# Minibinder design against a bdelloid EF-hand protein

The target is an EF-hand domain-containing protein from Bdelloidea, and the sequence used may be only one domain of it. The site is a largely helical surface where hydrophobic patches lie among charged side chains. Nothing here was measured in the laboratory: all structures and effects on binding are computed predictions.

Target sequence: MNKMPGLTDEISADIRDVFSLYDDRGDDHIPKHYLGEAIRALGLNPTEAEIHLLLTDLNRVERLSMQQFQVIFERLSRQKESVAPAEEFADGLRVFDKDGNGLIPATELRHLLTTLGERLTDDEVEQLTYEFEDKQGMVVYEDFIKAVLQR

Starting design: MSKRIKKLIKFYARKIKRAKGNTKKLIKFIIFLLRFLARNKLDPEDRAAFVSLILRIMRRLRKAEKEEEENN

The two are predicted to dock like this:
């Protein structure tokens, strides 16, 4: 029986995934200098001043345990608005935009979009990317993602 | 981070061998993103955004695996 159903379990699973990426030793601890980055990866946008203050309070610790991180994350999540999912997704795609011009190859975008799952079939993804694709095979990903994800 | 990412790629590479359908697509995508992350030096801001993308896909995989469990 889940006394705190879904929310606590989902957060714990998300934190485990973050630790799987940032835990360089595999000991369920992450370097504290990854604190801000890990929090942002989970969808919060704390200020640099907030992160600095938290790190100052952790001056005796070089690595954060999963419990310490969860406490910090839960505290911040009560104080902060989350980044909108479409905006967060588009920001992640920026790394594929080598020229910084708001375009990515349609082939890469189709590959990325296969995970939208229940909203779109493979045929729908291909049709939509084809319709947004220019002659050079490039797509304006921010506008495309907003149209697709906000449906 | 690089050493940990390579271990994750190996984990998912083993996992994809037994996967089917949508679950296989999700795992393939996770491996693609992890390889990109391991091979490219991103600044912290871009890395956080990219990791957030990876986490979204990992979340979808958890949902897909849970659905398979319930159907078995």
């Amino acid at each position: 029986m889940n006394k705190m159903p879904g929310l606590t379990d989902e957060i714990s699973a998300d934190i485990r995934d973050v630790f799987s990426l940032y835990d360089d030793r595999g000991d369920d601890h992450i370097p504290k200098h990854y604190l801000g980055e890990a929090i942002r990866a989970l969808g919060l946008n704390p200020t640099e001043a907030e992160i600095h203050l938290l790190l100052t309070d952790l001056n005796r610790v070089e690595r954060l345990s999963m419990q310490q991180f969860q406490v910090i994350f839960e505290r911040l999540s009560r104080q902060k608005e989350s980044v909108a999912p479409a905006e967060e997704f588009a920001d992640g795609l920026r790394v594929f935009d080598k020229d910084g011009n708001g375009l990515i190859p349609a082939t890469e975008l189709r590959h990325l979009l296969t995970t939208l799952g229940e909203r779109l079939t493979d045929d729908e993804v291909e049709q939509l990317t084809y319709e947004f694709e220019d002659k050079q095979g490039m797509v304006v990903y921010e506008d495309f993602i907003k149209a697709v994800l906000q449906r | 981070m690089s050493k940990r990412i390579k271990k994750l790629i190996k984990f998912y590479a083993r996992k994809i061998k037994r996967a089917k359908g949508n679950t296989k697509k999700l795992i393939k995508f996770i491996i693609f993103l992890l390889r990109f992350l391991a091979r490219n030096k991103l600044d912290p801001e871009d890395r956080a955004a990219f990791v957030s993308l990876i986490l979204r896909i990992m979340r979808r995989l958890r949902k897909a695996e849970k659905e398979e469990e319930e159907n078995n």

The starting design, a 72-residue minibinder with three helices, was the first lead. Its helix 3 ran along the target's D14, D17, V18, L21, Y22 and A41 and also reached F89 and V95. Helix 1 touched the target's S20 and L21, while helix 2 met V95, F96, L112 and T115. All mutations were in the binder, and each trial was built on and compared with the current lead.

Trial 1. K25N and L53F together were expected to hurt binding. Binder K25 in helix 2 had made no lasting contact, and asparagine only grazed the target's T115. In helix 3, phenylalanine kept the leucine's contact with target F89 and also reached L112. The contacts did not explain the setback, and both mutations were dropped.

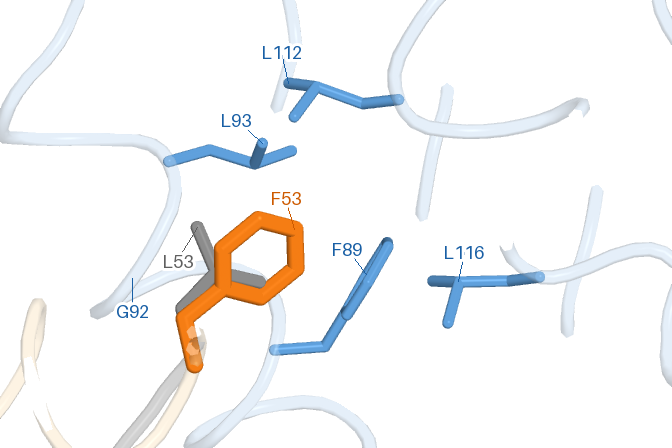
L53F near target F89, L112 and L116, with the old side chain in gray, the new one in orange and target residues in blue. Only one of the repeated predictions is pictured each time, with dashes for its possible hydrogen bonds; the discussion ignores those that don't recur across predictions.

Trial 2. E45R, A48E and I54L, all in helix 3, were expected to hurt badly, and the variant could not be placed reliably on the target. Binder E45 had brushed target R94, A48 had rested against target E37 and R40, and I54 had lightly touched target L21. Arginine near R94 and glutamate near E37 would each bring like charges together, a plausible but unconfirmed cause.

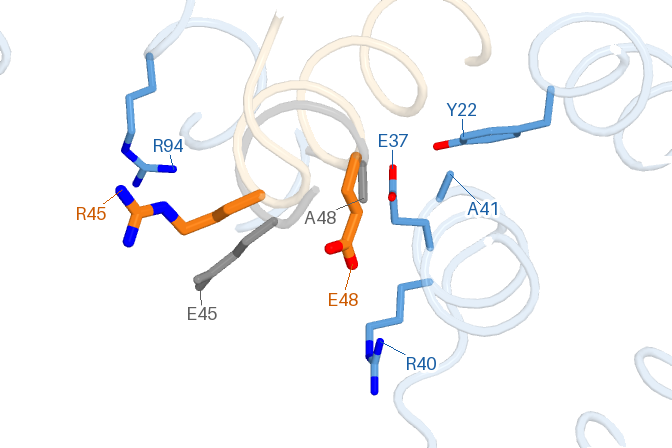
A48E and E45R with target E37, R40, A41 and R94.

Trial 3. The helix 3 mutations A48T, F50L and R56I were expected to help, and all were carried forward. Position 48 moved from the target's E37 and R40 to R40 and A41. F50 had lain against target V95 and F96, whereas leucine only skimmed V95. Isoleucine at 56 kept target F89 and added E88, perhaps suiting the aromatic ring better than a charged arginine had.

Helix 1 changed its contacts too. Binder K3 gained a backbone hydrogen bond with target D24 and contact with R25, and binder R4 gained a salt bridge to target D23. R4 lost its hydrogen bond to target S20, and binder L8 left S20 and L21. The benefit could not be assigned to any one mutation.

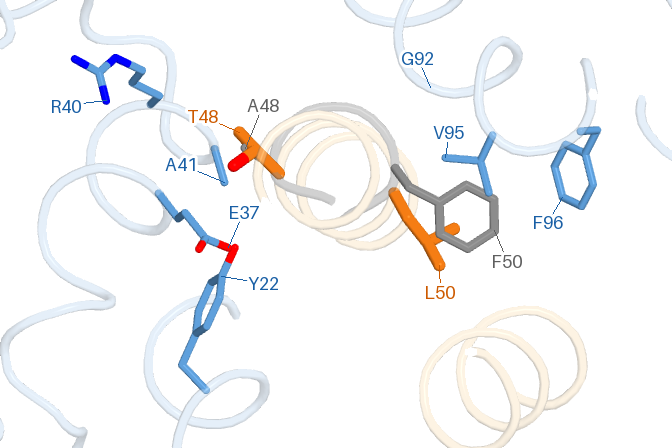
A48T and F50L with target R40, A41, V95 and F96.

Trial 4. I16L and R35Q were expected to make little difference. Neither position, in helices 1 and 2 respectively, held a lasting contact with the target before or after, which fitted the neutral result. The current lead was kept.

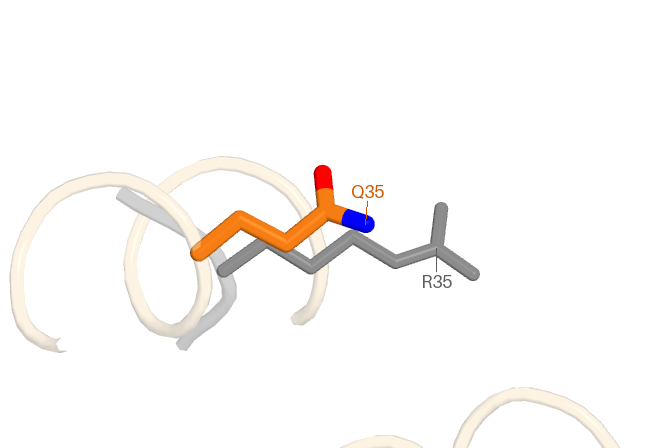
R35Q, with no target residue close enough to be drawn.

Trial 5. A49M with I57V was expected to hurt severely, leaving no dependable model of the complex. Both sat in helix 3, where A49 had lain against target D91 and I57 had just reached target L116. Methionine may have been too long for a spot filled by a methyl group, though the smaller valine could also have weakened hydrophobic packing.

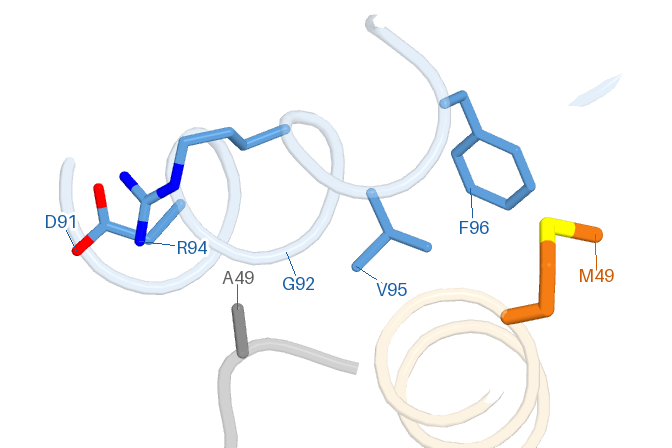
A49M with target D91, G92, R94 and V95.

Trial 6. M1P and I5V were expected to help, and this variant became the current lead. At the binder's N-terminus, methionine had made no lasting contact, while proline lightly touched target D24. In helix 1, the glancing contact of I5 with target L21 became firm packing with valine. The shorter side chain may have let the helix settle against that leucine, although its effect was not separated from the proline's.

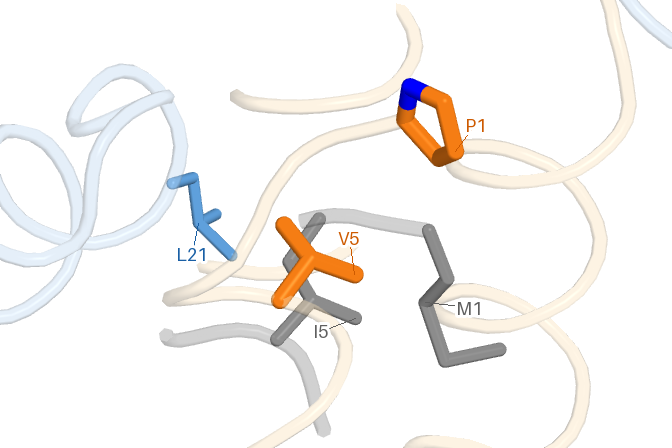
I5V and M1P with target L21.

Trial 7. T48K, L55M and K66L, all in helix 3, were expected to hurt greatly, and no trustworthy binding arrangement emerged. Binder T48 had sat against target R40 and A41, and L55 against target D14, V18 and L42, while K66 had been clear of the interface. Lysine would put a long, positive side chain beside R40, and methionine would replace a branched shape with a flexible one. Either might have disturbed the fit.

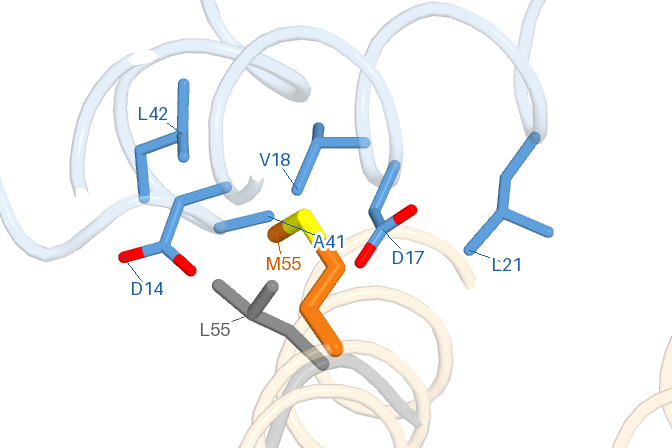
L55M with target D14, V18, A41 and L42.

Trial 8. The combination of L33A, L55F and R60K was expected to hurt substantially, with the binder's position left uncertain. L33 in helix 2 had contacted target F96, and alanine would remove most of that hydrophobic surface. In helix 3, phenylalanine may have been too bulky for the place L55 filled beside target D14, V18 and L42. R60 had no lasting target contact in the current lead.

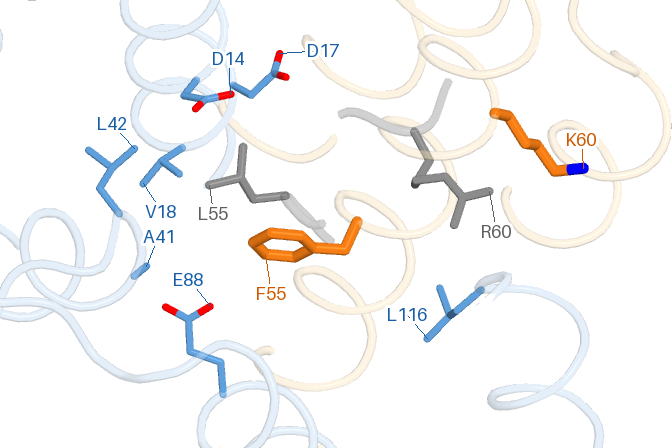
L55F and R60K with target D14, V18, L42 and E88.

Trial 9. D46W, R47Y and V51R were expected to hurt heavily, and the complex could not be modelled with confidence. In helix 3, D46 had formed a salt bridge with target R94, and R47 had paired with target E37 while lying along Y22 and Y34. Neutral aromatics could replace neither charge pair. V51 had nestled among the target's V18, L21, Y22 and A41, a mostly nonpolar pocket that seemed a poor home for arginine.

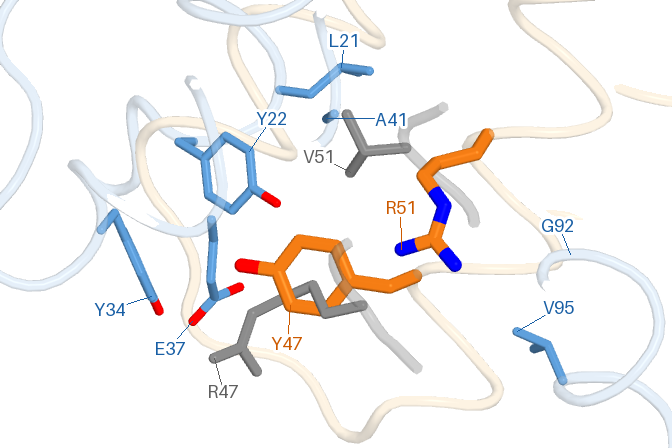
V51R and R47Y with target L21, Y22, Y34, E37 and A41.

Trial 10. Two helix 2 mutations, F29I and R39E, were expected to hurt markedly, again without a reliable placement. Binder F29 had leaned on target H111, and isoleucine lacked its flat ring. R39 had made no lasting target contact, but reversing its charge could have weakened attraction to this acidic protein. Neither explanation was tested alone.

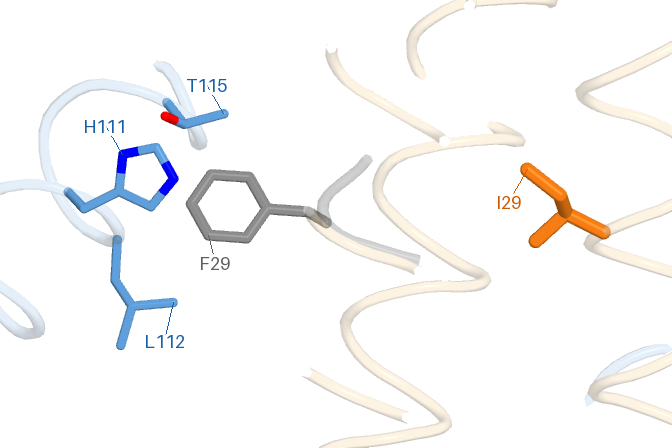
F29I with target H111, L112 and T115.

Trial 11. V51E and I54V were expected to hurt a great deal. The binder adopted a different pose in which neither helix 3 position kept hold of the target. V51 had occupied the pocket of target V18, L21, Y22 and A41, and I54 had by now been resting against L21. Burying a carboxylate there would probably be costly, and valine offered less reach toward L21.

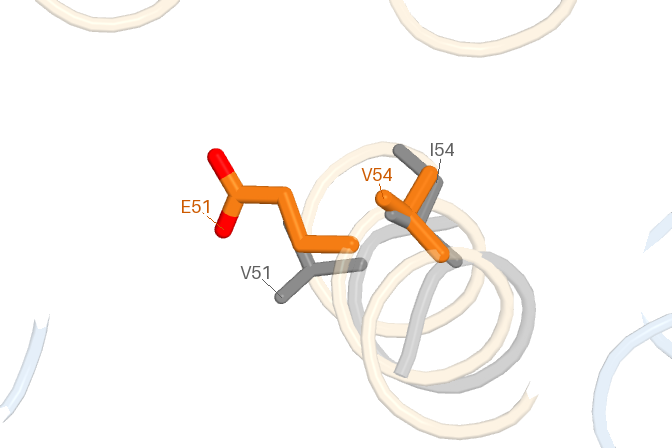
V51E and I54V, with no target residue close enough to be drawn.

Trial 12. K3A, R4H and R59K were expected to hurt sharply. In helix 1, alanine at 3 kept the backbone hydrogen bond with target D24 but lost contact with R25. Binder R4 had touched target S20, D23 and G26, formed salt bridges with D23 and D28, and hydrogen-bonded to the G26 backbone. Histidine retained only S20. Lysine at 59 in helix 3 preserved the salt bridge to target D14, so the shorter, mostly uncharged histidine seemed the likeliest cause. Elsewhere, binder E45 gained a salt bridge with target R94, and binder L37 lost target L21.

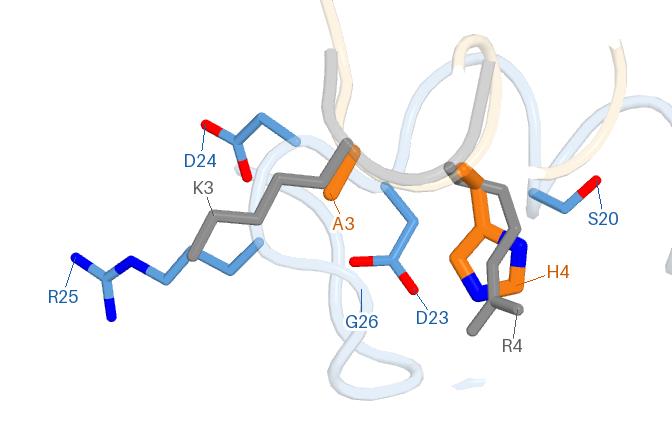
R4H and K3A with target S20, D23, D24, R25 and G26.

Trial 13. T48W, M58R and R60W in helix 3 were expected to hurt considerably, and the binder took up another pose. Position 48 lost target R40 and A41, while position 58 left target D17 and only brushed E108. Position 60 had no lasting contact in either model. Tryptophan may have been too large at 48, where alanine and threonine had fitted.

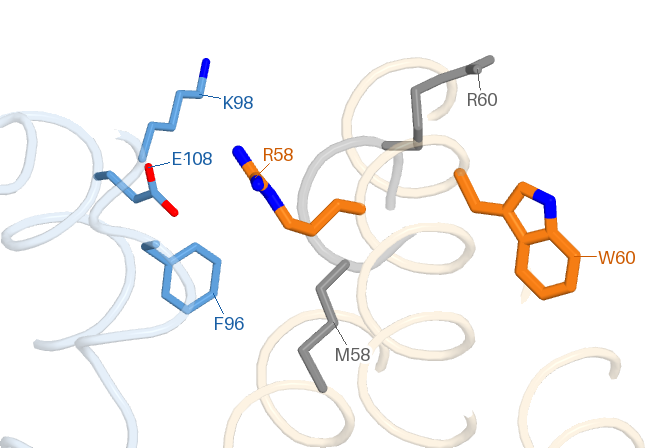
M58R and R60W with target F96, K98 and E108.

Trial 14. K25R, F29Y and I54Q were expected to hurt strongly. The binder docked differently, with its new R25 in helix 2 forming a salt bridge to target E10 where lysine had made no lasting contact. Position 29 lost target H111, and position 54 lost target L21. A polar glutamine probably suited that leucine poorly, though the new pose obscured each mutation's part.

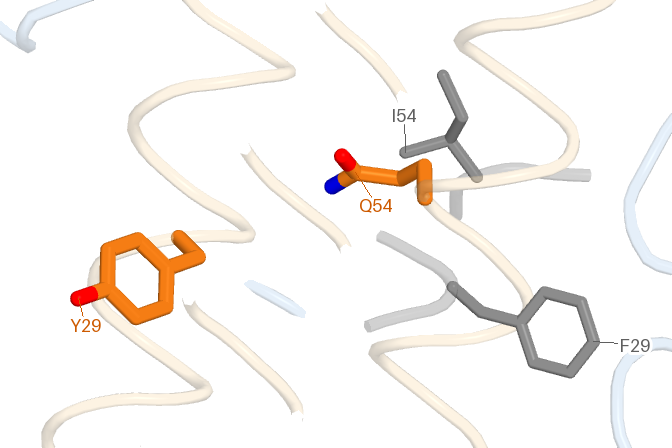
F29Y and I54Q, with no target residue close enough to be drawn.

Trial 15. K7Q and I16L in helix 1 were expected to help, and both entered the current lead. Binder K7 had grazed target G26, whereas glutamine made no lasting contact, and position 16 stayed off the interface. These contacts did not account for the gain. I16L had appeared in the neutral trial 4, but with another partner and on an earlier lead, so K7Q could not be given sole credit.

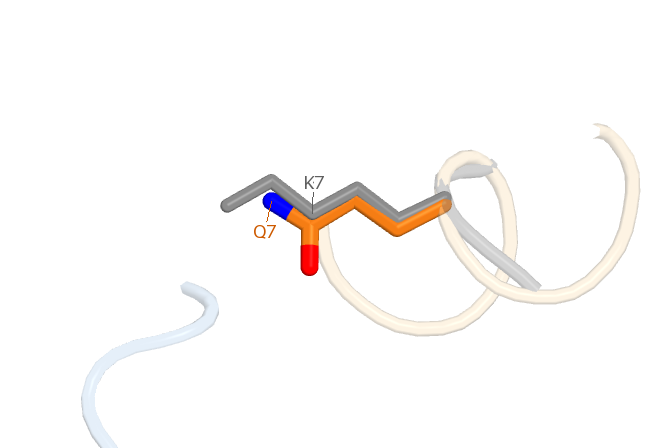
K7Q, with no target residue close enough to be drawn.

Trial 16. I54Y and L55Y were expected to hurt badly, yielding no credible placement. In helix 3 of the current lead, I54 lay against target L21, and L55 against target D14 and V18. Adjacent tyrosines would add both bulk and hydroxyl groups where branched aliphatic side chains had fitted, and may have held the helix away from the surface.

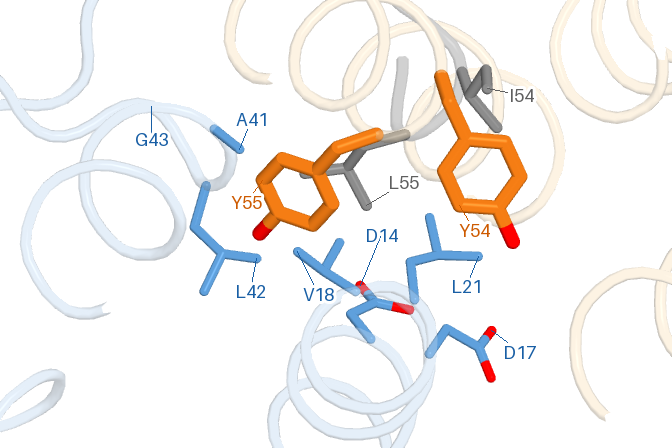
L55Y and I54Y with target D14, D17, V18 and L21.

Trial 17. F29W paired with R59E was expected to hurt severely, and the model of the complex was unreliable. Binder F29 in helix 2 now rested on target V148, where a larger ring might not fit. R59 in helix 3 had formed a salt bridge with target D14, and glutamate would turn that attraction into likely repulsion.

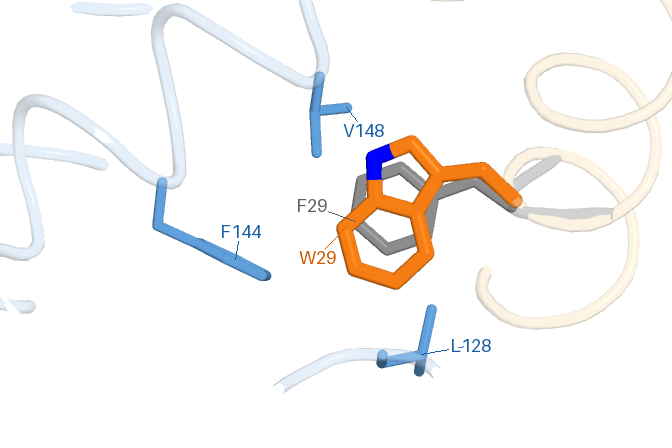
F29W with target L128, F144 and V148.

Trial 18. K3I and V51M were expected to hurt greatly. Isoleucine at 3 kept the backbone hydrogen bond to target D24 and the contact with R25. Methionine at 51 still touched target L21 and Y22 but lost V18 and A41. The pose shifted, separating binder V5 from target L21 and binder R47 from target Y22. This suggested that the pocket favored valine's compact shape as well as its nonpolar character.

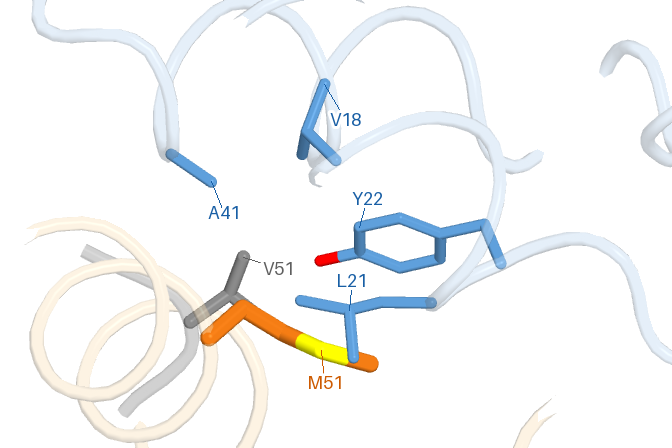
V51M with target V18, L21, Y22 and A41.

Trial 19. S2T and R62E were expected to hurt substantially. Near the binder's N-terminus, S2 had lightly touched target L21, D23 and D24, and threonine lost those contacts. R62 in helix 3 had lain against target A13 and formed salt bridges with D14 and D17, whereas glutamate only grazed target T47. The pose shifted, with binder R59 no longer resting against target D14 and binder E45 gaining a salt bridge to target R94. Repulsion from the aspartates was the likeliest explanation.

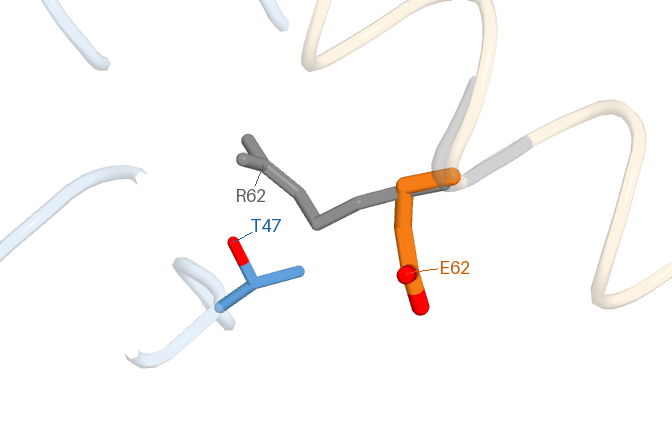
R62E with target T47.

The best design overall came from trial 15 and carried M1P, I5V, K7Q, I16L, A48T, F50L and R56I. It was predicted to bind far better than the starting design, with a confidently modelled interface.

Final design: PSKRVKQLIKFYARKLKRAKGNTKKLIKFIIFLLRFLARNKLDPEDRTALVSLILIIMRRLRKAEKEEEENN

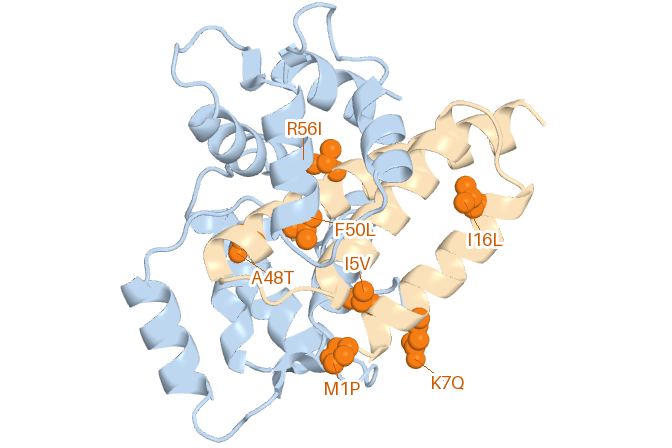
The whole final complex, with the target in pale blue, the binder in pale orange and side chains that differ from the start as orange spheres.

For this target, the predictions favored a closely fitted hydrophobic face on helix 3. Binder V51 filled the pocket of target V18, L21, Y22 and A41, flanked by I54 on L21 and L55 on D14 and V18. Small side chains suited position 48, beside target R40 and A41, and position 49, beside F89. Other nonpolar contacts joined binder L53 to target F89, I56 and I57 to L149, and V5 to L21. From helix 2, F29 met target V148, and F32 met L113, L120 and L128.

Around this core, the predictions favored arginines facing the target's acidic residues: binder R4 with D23 and D28, R47 with E37, R59 with D14, and R62 with D14 and D17. Binder K3 met target D24 through its backbone, a bond that survived side-chain changes.

The models argued against long, bulky or charged replacements at binder positions 48 and 51, loss of charge at 4 or 47, and acidic residues at 59 or 62. Every variant that changed 29, 54 or 55 also fared much worse, even with conservative substitutions. Because mutations were always tested in groups, these preferences remained inferences about individual positions.